# A minibinder for a Haloprofundus cupin

The target is a cupin domain-containing protein from Haloprofundus. Its binding site spans strands, loops and a short helical stretch, mixing aromatic and charged side chains.

Target sequence: MYSRINLADVDAHEADVADAHVKPVGYHLRPAQMRPNVWTFERGESTPSHYQEQQEELYAVLDGRFEFRIEDETLELVPDDYVVVEPQARRRLTAVESGTVLVVGAPNVKDDGVVLDEE

Starting binder, 91 residues: GIERDGPYLVDAMYFDTPMAKMVLVEVIDENGESLLFGSIPVNEETLNENKEVSADIEFEDSDGETKTLSITARILDGPDEAEILSQEITN

This is the structural model for those sequences.
């Protein structure tokens, strides 16, 4: 069977630590193996620097323009860019222009992100 | 989890990311319309030693009347599981 939602019908929620908002697509879709979410950023907003203990994550830029720091490399991402980040890789995503990113993690585990101090 | 309070269904789910931890809360009326999709922050200030969070959340029903959801939820071991321990919707 299946579940479906249109992003326009998903309310955004304010993040506690970051400057971004999240649309908890996973709440509506209830996937067993994945943790899909959509993040909206205003220009200059950023995730913390972090890594995941178990989850591999797919990042897909839906709109805007981003800088994606992964370990010692920095990528510029535009709409239709896709990046897979392995667990343990330190990463930080920053909106250069306001935009939207889909993030899908697997396996479906909670409390998997480890936030790092920034210098 | 989901619970009924009169004509309402109340659903709660644990949600976490590196940027936010919360219990997502939804109130659905008897016609299946979502009247509230809110959240209760989860952090050192809000979470008690029994893994419970509480909040009072205002919303409007389908007639435009302001209601308040008072809810306590416990975060369970499953990746998205939260149990509603108590809920009450009042005027």
């Amino acid at each position: 069977m299946y579940s479906r939602i249109n992003l326009a019908d998903v309310d955004a929620h304010e993040a506690d630590v970051a400057d971004a908002h999240v649309k908890p697509v996973g709440y509506h879709l209830r996937p067993a193996q994945m943790r899909p979410n959509v993040w909206t950023f205003e220009r200059g907003e950023s995730t913390p620097s972090h890594y995941q203990e178990q989850q591999e994550e797919l990042y897909a830029v839906l709109d805007g323009r981003f800088e994606f720091r992964i370990e010692d490399e920095t990528l510029e991402l535009v709409p239709d860019d896709y990046v897979v980040v392995e667990p343990q890789a330190r990463r930080r995503l920053t909106a250069v222009e306001s935009g939207t990113v889909l993030v899908v993690g697997a396996p479906n585990v909670k409390d998997d992100g480890v936030v790092l101090d920034e210098e | 989890g989901i619970e009924r309070d009169g004509p309402y269904l109340v659903d709660a789910m644990y949600f976490d990311t590196p940027m936010a931890k919360m219990v997502l809360v939804e109130v659905i009326d008897e016609n299946g319309e979502s009247l509230l999709f809110g959240s209760i922050p989860v952090n050192e200030e809000t979470l008690n030693e029994n893994k419970e969070v509480s909040a009072d959340i205002e919303f409007e029903d389908s007639d435009g009347e302001t209601k308040t959801l008072s809810i306590t939820a416990r975060i369970l071991d499953g990746p998205d599981e939260a149990e509603i321990l108590s809920q009450e919707i009042t005027n």

All structures and binding outcomes here come from prediction rather than experiment. Each variant is built on the baseline, the best design so far, and compared with it.

## The binder's third and fourth strands

Leu24→Pro alters a third-strand residue lying against the target's His13, Pro24 and Tyr27. The predicted association is on par with the baseline, which stays. Proline keeps the latter two contacts, and a new hydrogen bond from binder Ser39 to target His13 may offset the lost one.

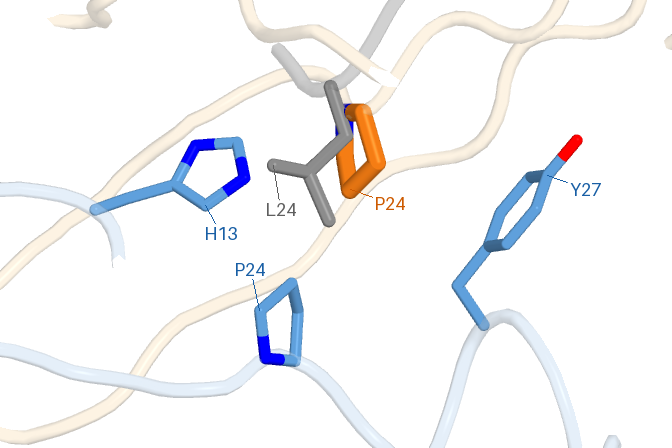
Leu24→Pro beside target His13, Pro24 and Tyr27, with the old side chain gray, the new one orange and target residues blue. These views use one predicted model apiece and draw its polar contacts as dashes; some don't hold up in repeat predictions, and the text doesn't count them.

Ala20→Gly removes a methyl group resting on target Ala15. The variant is modelled as a compromised binder. Glycine only grazes target Asp16, and probably gives up both packing and backbone stiffness.

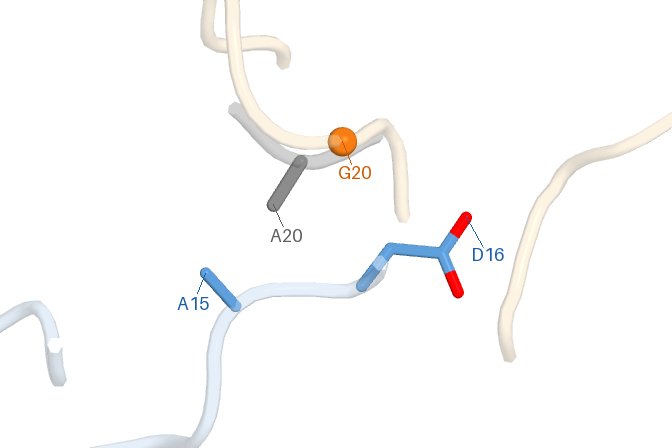
Ala20→Gly with target Ala15 and Asp16.

Phe37→Leu shrinks a fourth-strand residue touching the target's His13, Pro24, Tyr27 and His28. This produces tighter predicted binding and becomes the baseline. Leucine touches only Tyr27, while elsewhere some contacts go and others appear, including a backbone hydrogen bond from binder Gly78 to target Lys110. Perhaps the smaller side chain lets the sheet settle better.

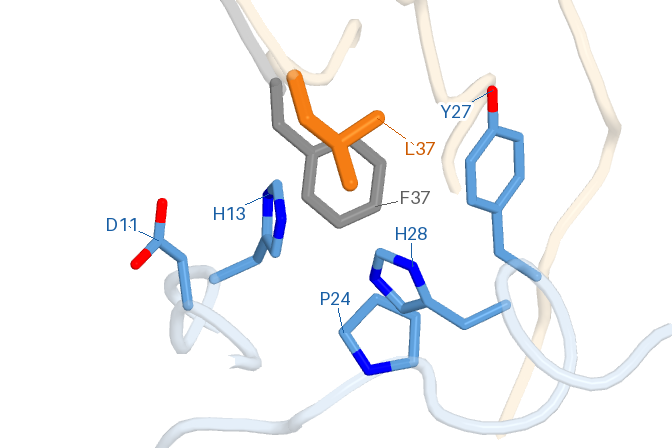
Phe37→Leu with target His13, Pro24, Tyr27 and His28.

## Around the binder's turn at Met19

Met19→Ala comes with Met22→Ser. Met19 packs against the target's Trp39, Phe41 and Thr47 and pairs its backbone with target Asp16; Met22 touches target His13. In the prediction, this looks like a step backward. Ala19 keeps backbone pairing and touches Trp39 and Pro48, but Ser22 finds no lasting partner. Lost hydrophobic surface at either position could be responsible.

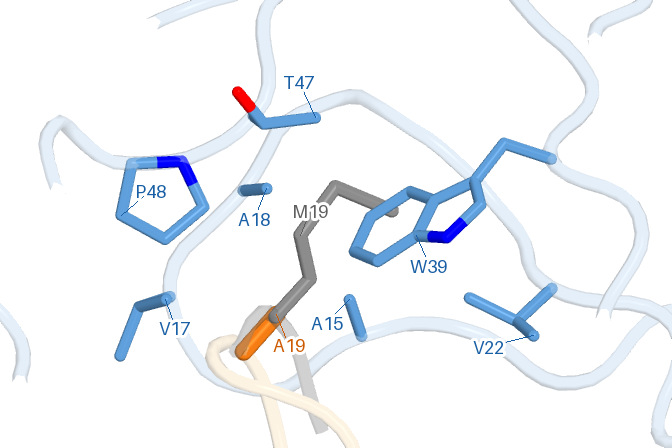
Met19→Ala with target Val17, Trp39, Thr47 and Pro48.

Ala20→Leu and Leu37→Arg replace the residues touching target Ala15 and Tyr27, respectively. The pair is predicted to bind worse than the baseline. Leu20 adds contacts with target His13 and Val22, while Arg37 leaves Tyr27 for target His28 and the backbone of Asp9. Crowding at 20 or lost packing at 37 might outweigh those gains.

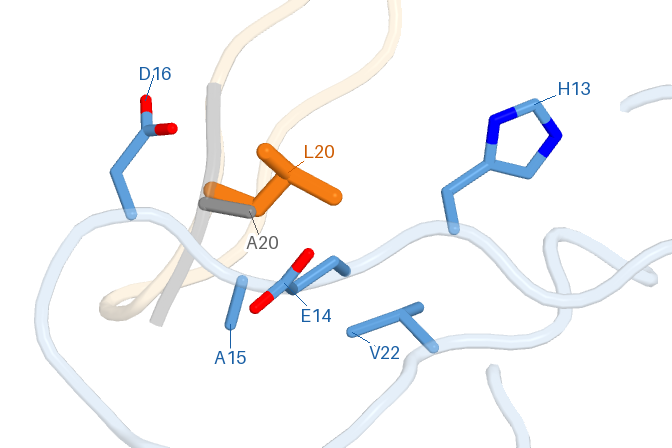
Ala20→Leu with target His13, Ala15 and Val22.

Met19→Val, on its own, shortens the side chain reaching target Trp39, Phe41 and Thr47. With it, the binder is expected to underperform the baseline. Valine retains backbone pairing but packs only against target Val17 and Pro48, suggesting that methionine's reach toward the aromatic rings matters.

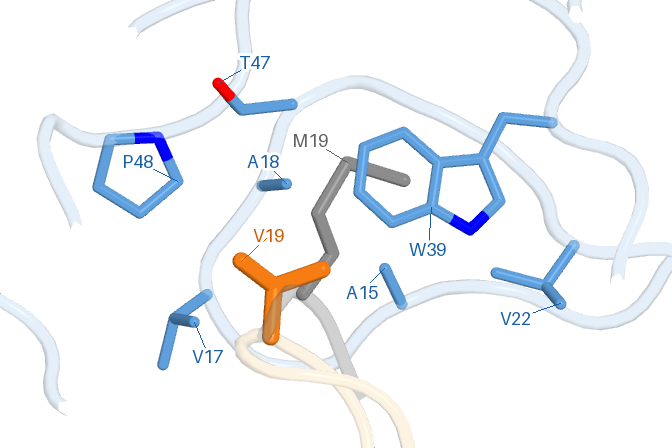
Met19→Val with target Val17, Trp39, Thr47 and Pro48.

## The target's Tyr27 and Arg30

Glu26→Arg reverses the charge of a residue that packs against and hydrogen-bonds to target Tyr27. The predicted association is strongly disfavored relative to the baseline. Arginine keeps the packing without the bond, and the binder's Gly78 and Pro79 lose backbone bonds to the target. The tyrosine hydroxyl likely wants an acceptor, which arginine's side chain cannot supply.

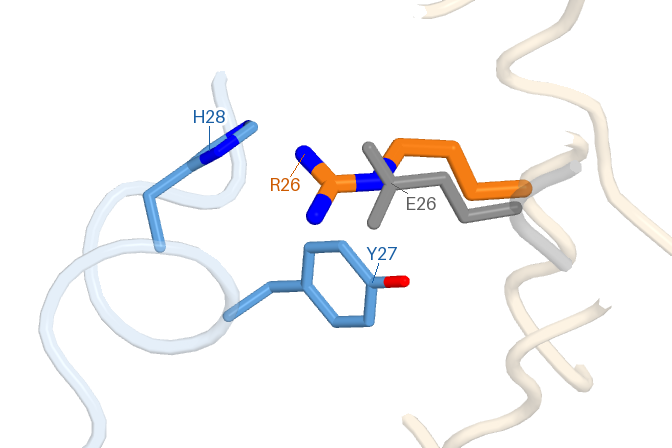
Glu26→Arg with target Tyr27 and His28.

Next come Met13→Asp and Pro79→Val. Met13 lies against target Tyr27 and Arg30; Pro79 touches target Asn108 and bonds through its backbone to target Arg35. The variant behaves as a poorer binder in the model. Asp13 gains a salt bridge to Arg30, but Val79 merely brushes target Lys110, and binder Asp16 loses its bridge to Arg35. The losses may outweigh the new charge pair, though neither change is isolated.

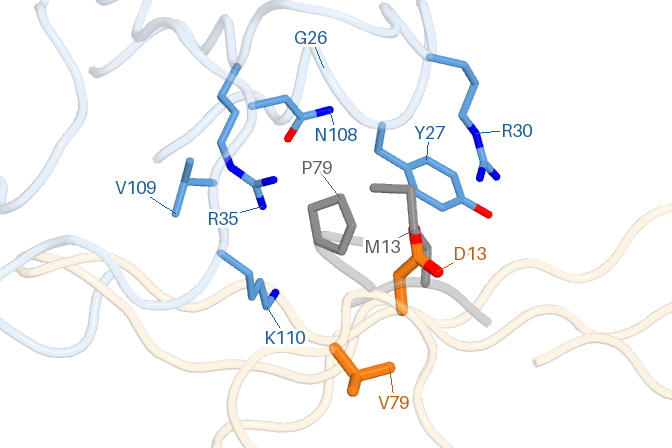
Met13→Asp and Pro79→Val with target Tyr27, Arg30, Arg35, Asn108 and Lys110.

Asp11→Leu removes a carboxylate that hydrogen-bonds to target Tyr27 and forms a salt bridge with target Arg30. The computed result is weaker binding. Leucine hardly reaches either, presumably sacrificing two polar interactions for almost no packing.

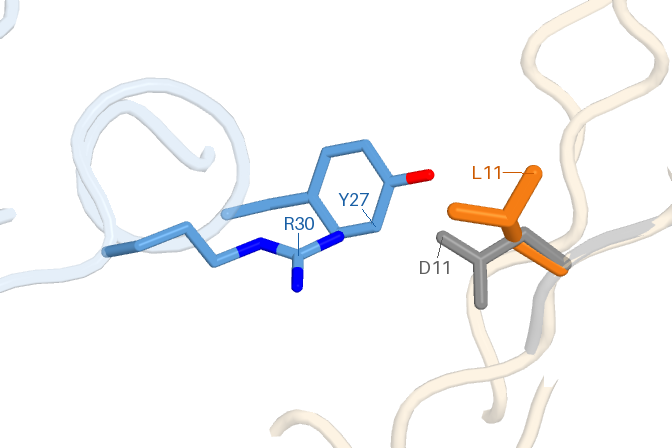
Asp11→Leu with target Tyr27 and Arg30.

## The binder's second strand and its neighbors

Met19→His and Leu37→Trp put rings where the binder touches target Trp39, Phe41 and Thr47 at one site and Tyr27 at the other. This looks like a large step backward in predicted binding. The model cannot place the binder reliably, so there are no contacts to explain the result or divide the blame.

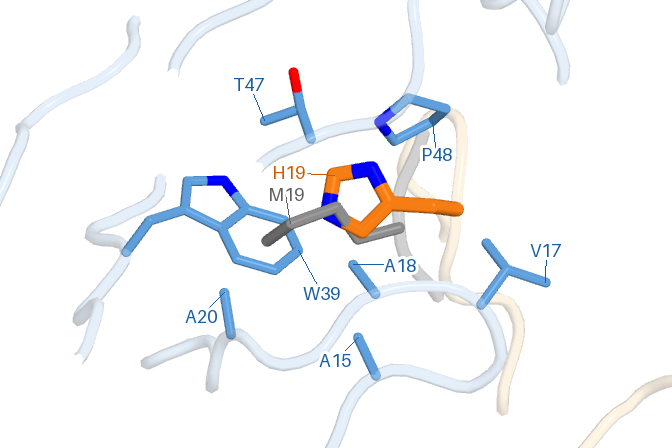
Met19→His with target Val17, Trp39, Thr47 and Pro48.

Thr17→Phe enlarges a residue sitting against target Asn37 and Trp39. By prediction, it probably binds worse than the baseline. The ring keeps both contacts and adds target Val22 and Pro24, but binder Met19 and Pro79 lose backbone bonds to target Asp16 and Arg35. The extra bulk may push the binder out of position.

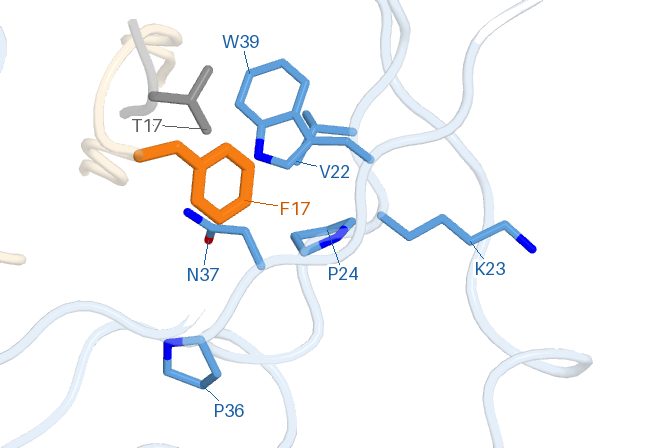
Thr17→Phe with target Val22, Pro24, Asn37 and Trp39.

Asp16→Phe is paired with Gly38→Pro. Binder Asp16 forms a salt bridge with target Arg35, touches Lys110 and bonds to the backbone of Asp111, despite their like charges; Gly38 grazes target His13. With these changes, the binder is expected to fall far short of the baseline. Phe16 packs broadly and gains a backbone bond to Arg35 but loses aspartate's polar contacts. Pro38 has no stable contact and may distort its strand, since binder Leu37 leaves target Tyr27. Either change could be costly.

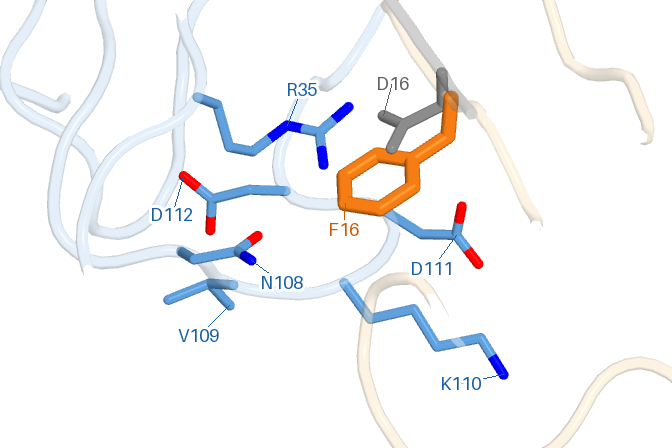
Asp16→Phe with target Arg35, Val109, Lys110 and Asp111.

Phe15→Leu and Pro18→Ala trim two residues, the first touching target Val22, Pro24 and Asn37, the second target Trp39 and His50. The predicted association is favored over the baseline, and both changes carry forward. Leu15 touches Val22, and Ala18 meets His50 and target Gly113. Backbone bonds form from binder Asp16 to target Arg35, replacing their salt bridge, and from binder Met19 to target Ala18. Less bulk or a freer turn may let the backbones approach, though neither change earns the credit alone.

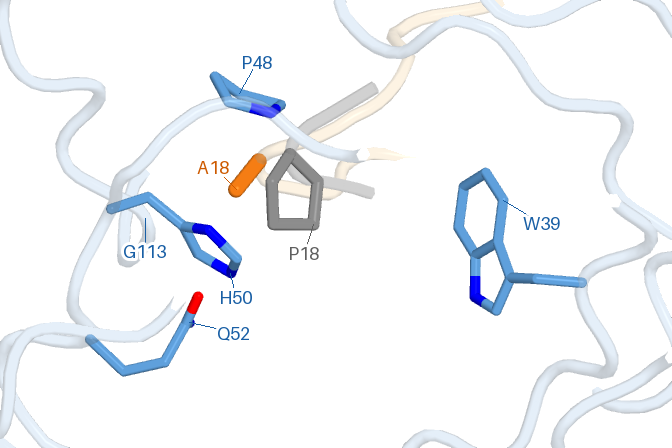
Pro18→Ala with target Trp39, His50 and Gly113.

## The Tyr27 patch and the binder's outer loops

Glu26→Leu and Pro79→Arg replace a hydrogen-bond partner of target Tyr27 and a residue packed against target Asn108 and Val109. The variant is modelled as a severely compromised binder. Leu26 touches Tyr27 without bonding, Arg79 scarcely reaches target Lys110, and binder Asp80 loses its bond to Asn108. The missing tyrosine bond echoes Glu26→Arg, but the loop change may also contribute.

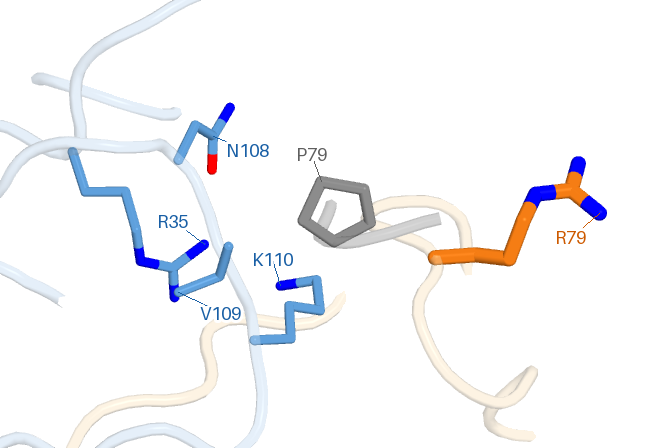
Pro79→Arg with target Asn108, Val109 and Lys110.

Met13→Arg alters the residue against target Tyr27 and Arg30, while Asn48→Thr alters a loop residue with no persistent target contact. Together they produce tighter predicted binding and become the baseline. Arg13 keeps both contacts, despite the like charge of Arg30, and Thr48 still has no steady partner. The contacts do not explain the gain or show which change supplies it.

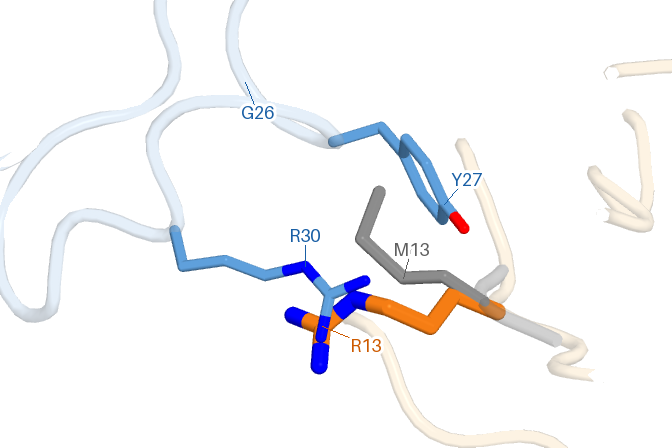
Met13→Arg with target Tyr27 and Arg30.

Leu37→Trp, this time alone, enlarges the residue resting on target Tyr27. The prediction makes it look like a step backward. Tryptophan adds contacts with target Asp11 and His28, but Tyr27 now hydrogen-bonds to binder Asp11 instead of binder Glu26. As with the original phenylalanine, a large ring seems to fit less well than leucine.

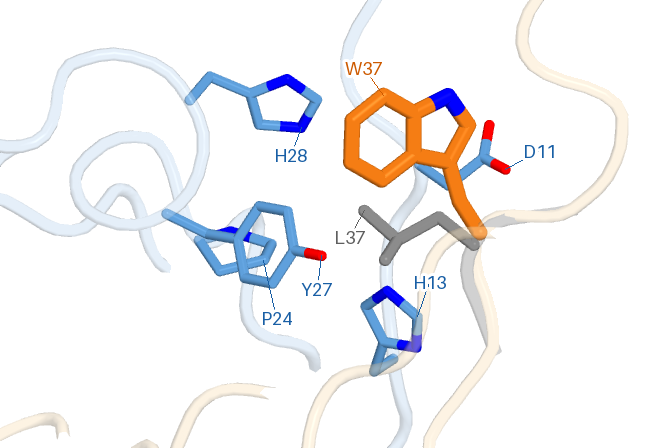
Leu37→Trp with target Asp11, Tyr27 and His28.

## What this target wants

The best design carries Met13→Arg, Phe15→Leu, Pro18→Ala, Phe37→Leu and Asn48→Thr. It is predicted to bind far better than the start, with a confidently modelled interface.

Final binder: GIERDGPYLVDARYLDTAMAKMVLVEVIDENGESLLLGSIPVNEETLTENKEVSADIEFEDSDGETKTLSITARILDGPDEAEILSQEITN

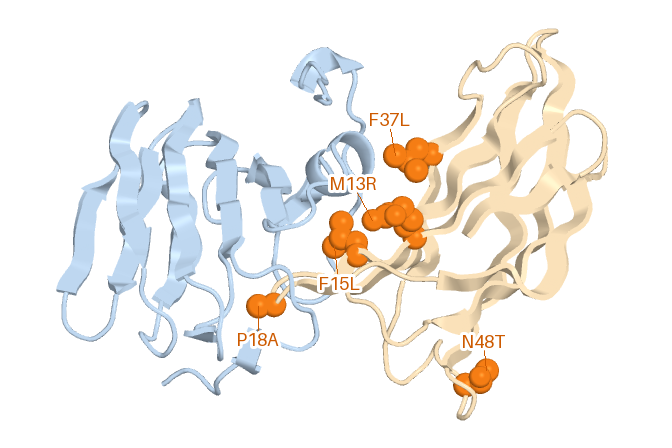
The final complex, target pale blue and binder pale orange, with side chains that differ from the start as orange spheres.

The predictions favor acidic side chains at binder positions 11 and 26, pairing with target Arg30 and Tyr27, and a medium aliphatic residue at 37 against that same tyrosine. At the binder's turn they favor a long, flexible Met19 reaching target Trp39, flanked by compact Thr17 and Ala20. Leu15 with Ala18, and Arg13 with Thr48, are supported only as pairs, while position 24 tolerates proline.

The binder's Asp16 and Pro79, facing the target's Arg35 and its loop from Asn108 to Asp111, seem worth keeping, although they are only ever replaced alongside other changes. The predictions argue against large rings at 17 or 37, a shortened side chain at 19, glycine at 20, and loss of the carboxylates at 11 and 26. On this surface, a side chain that touches more of the target often gives weaker predicted binding.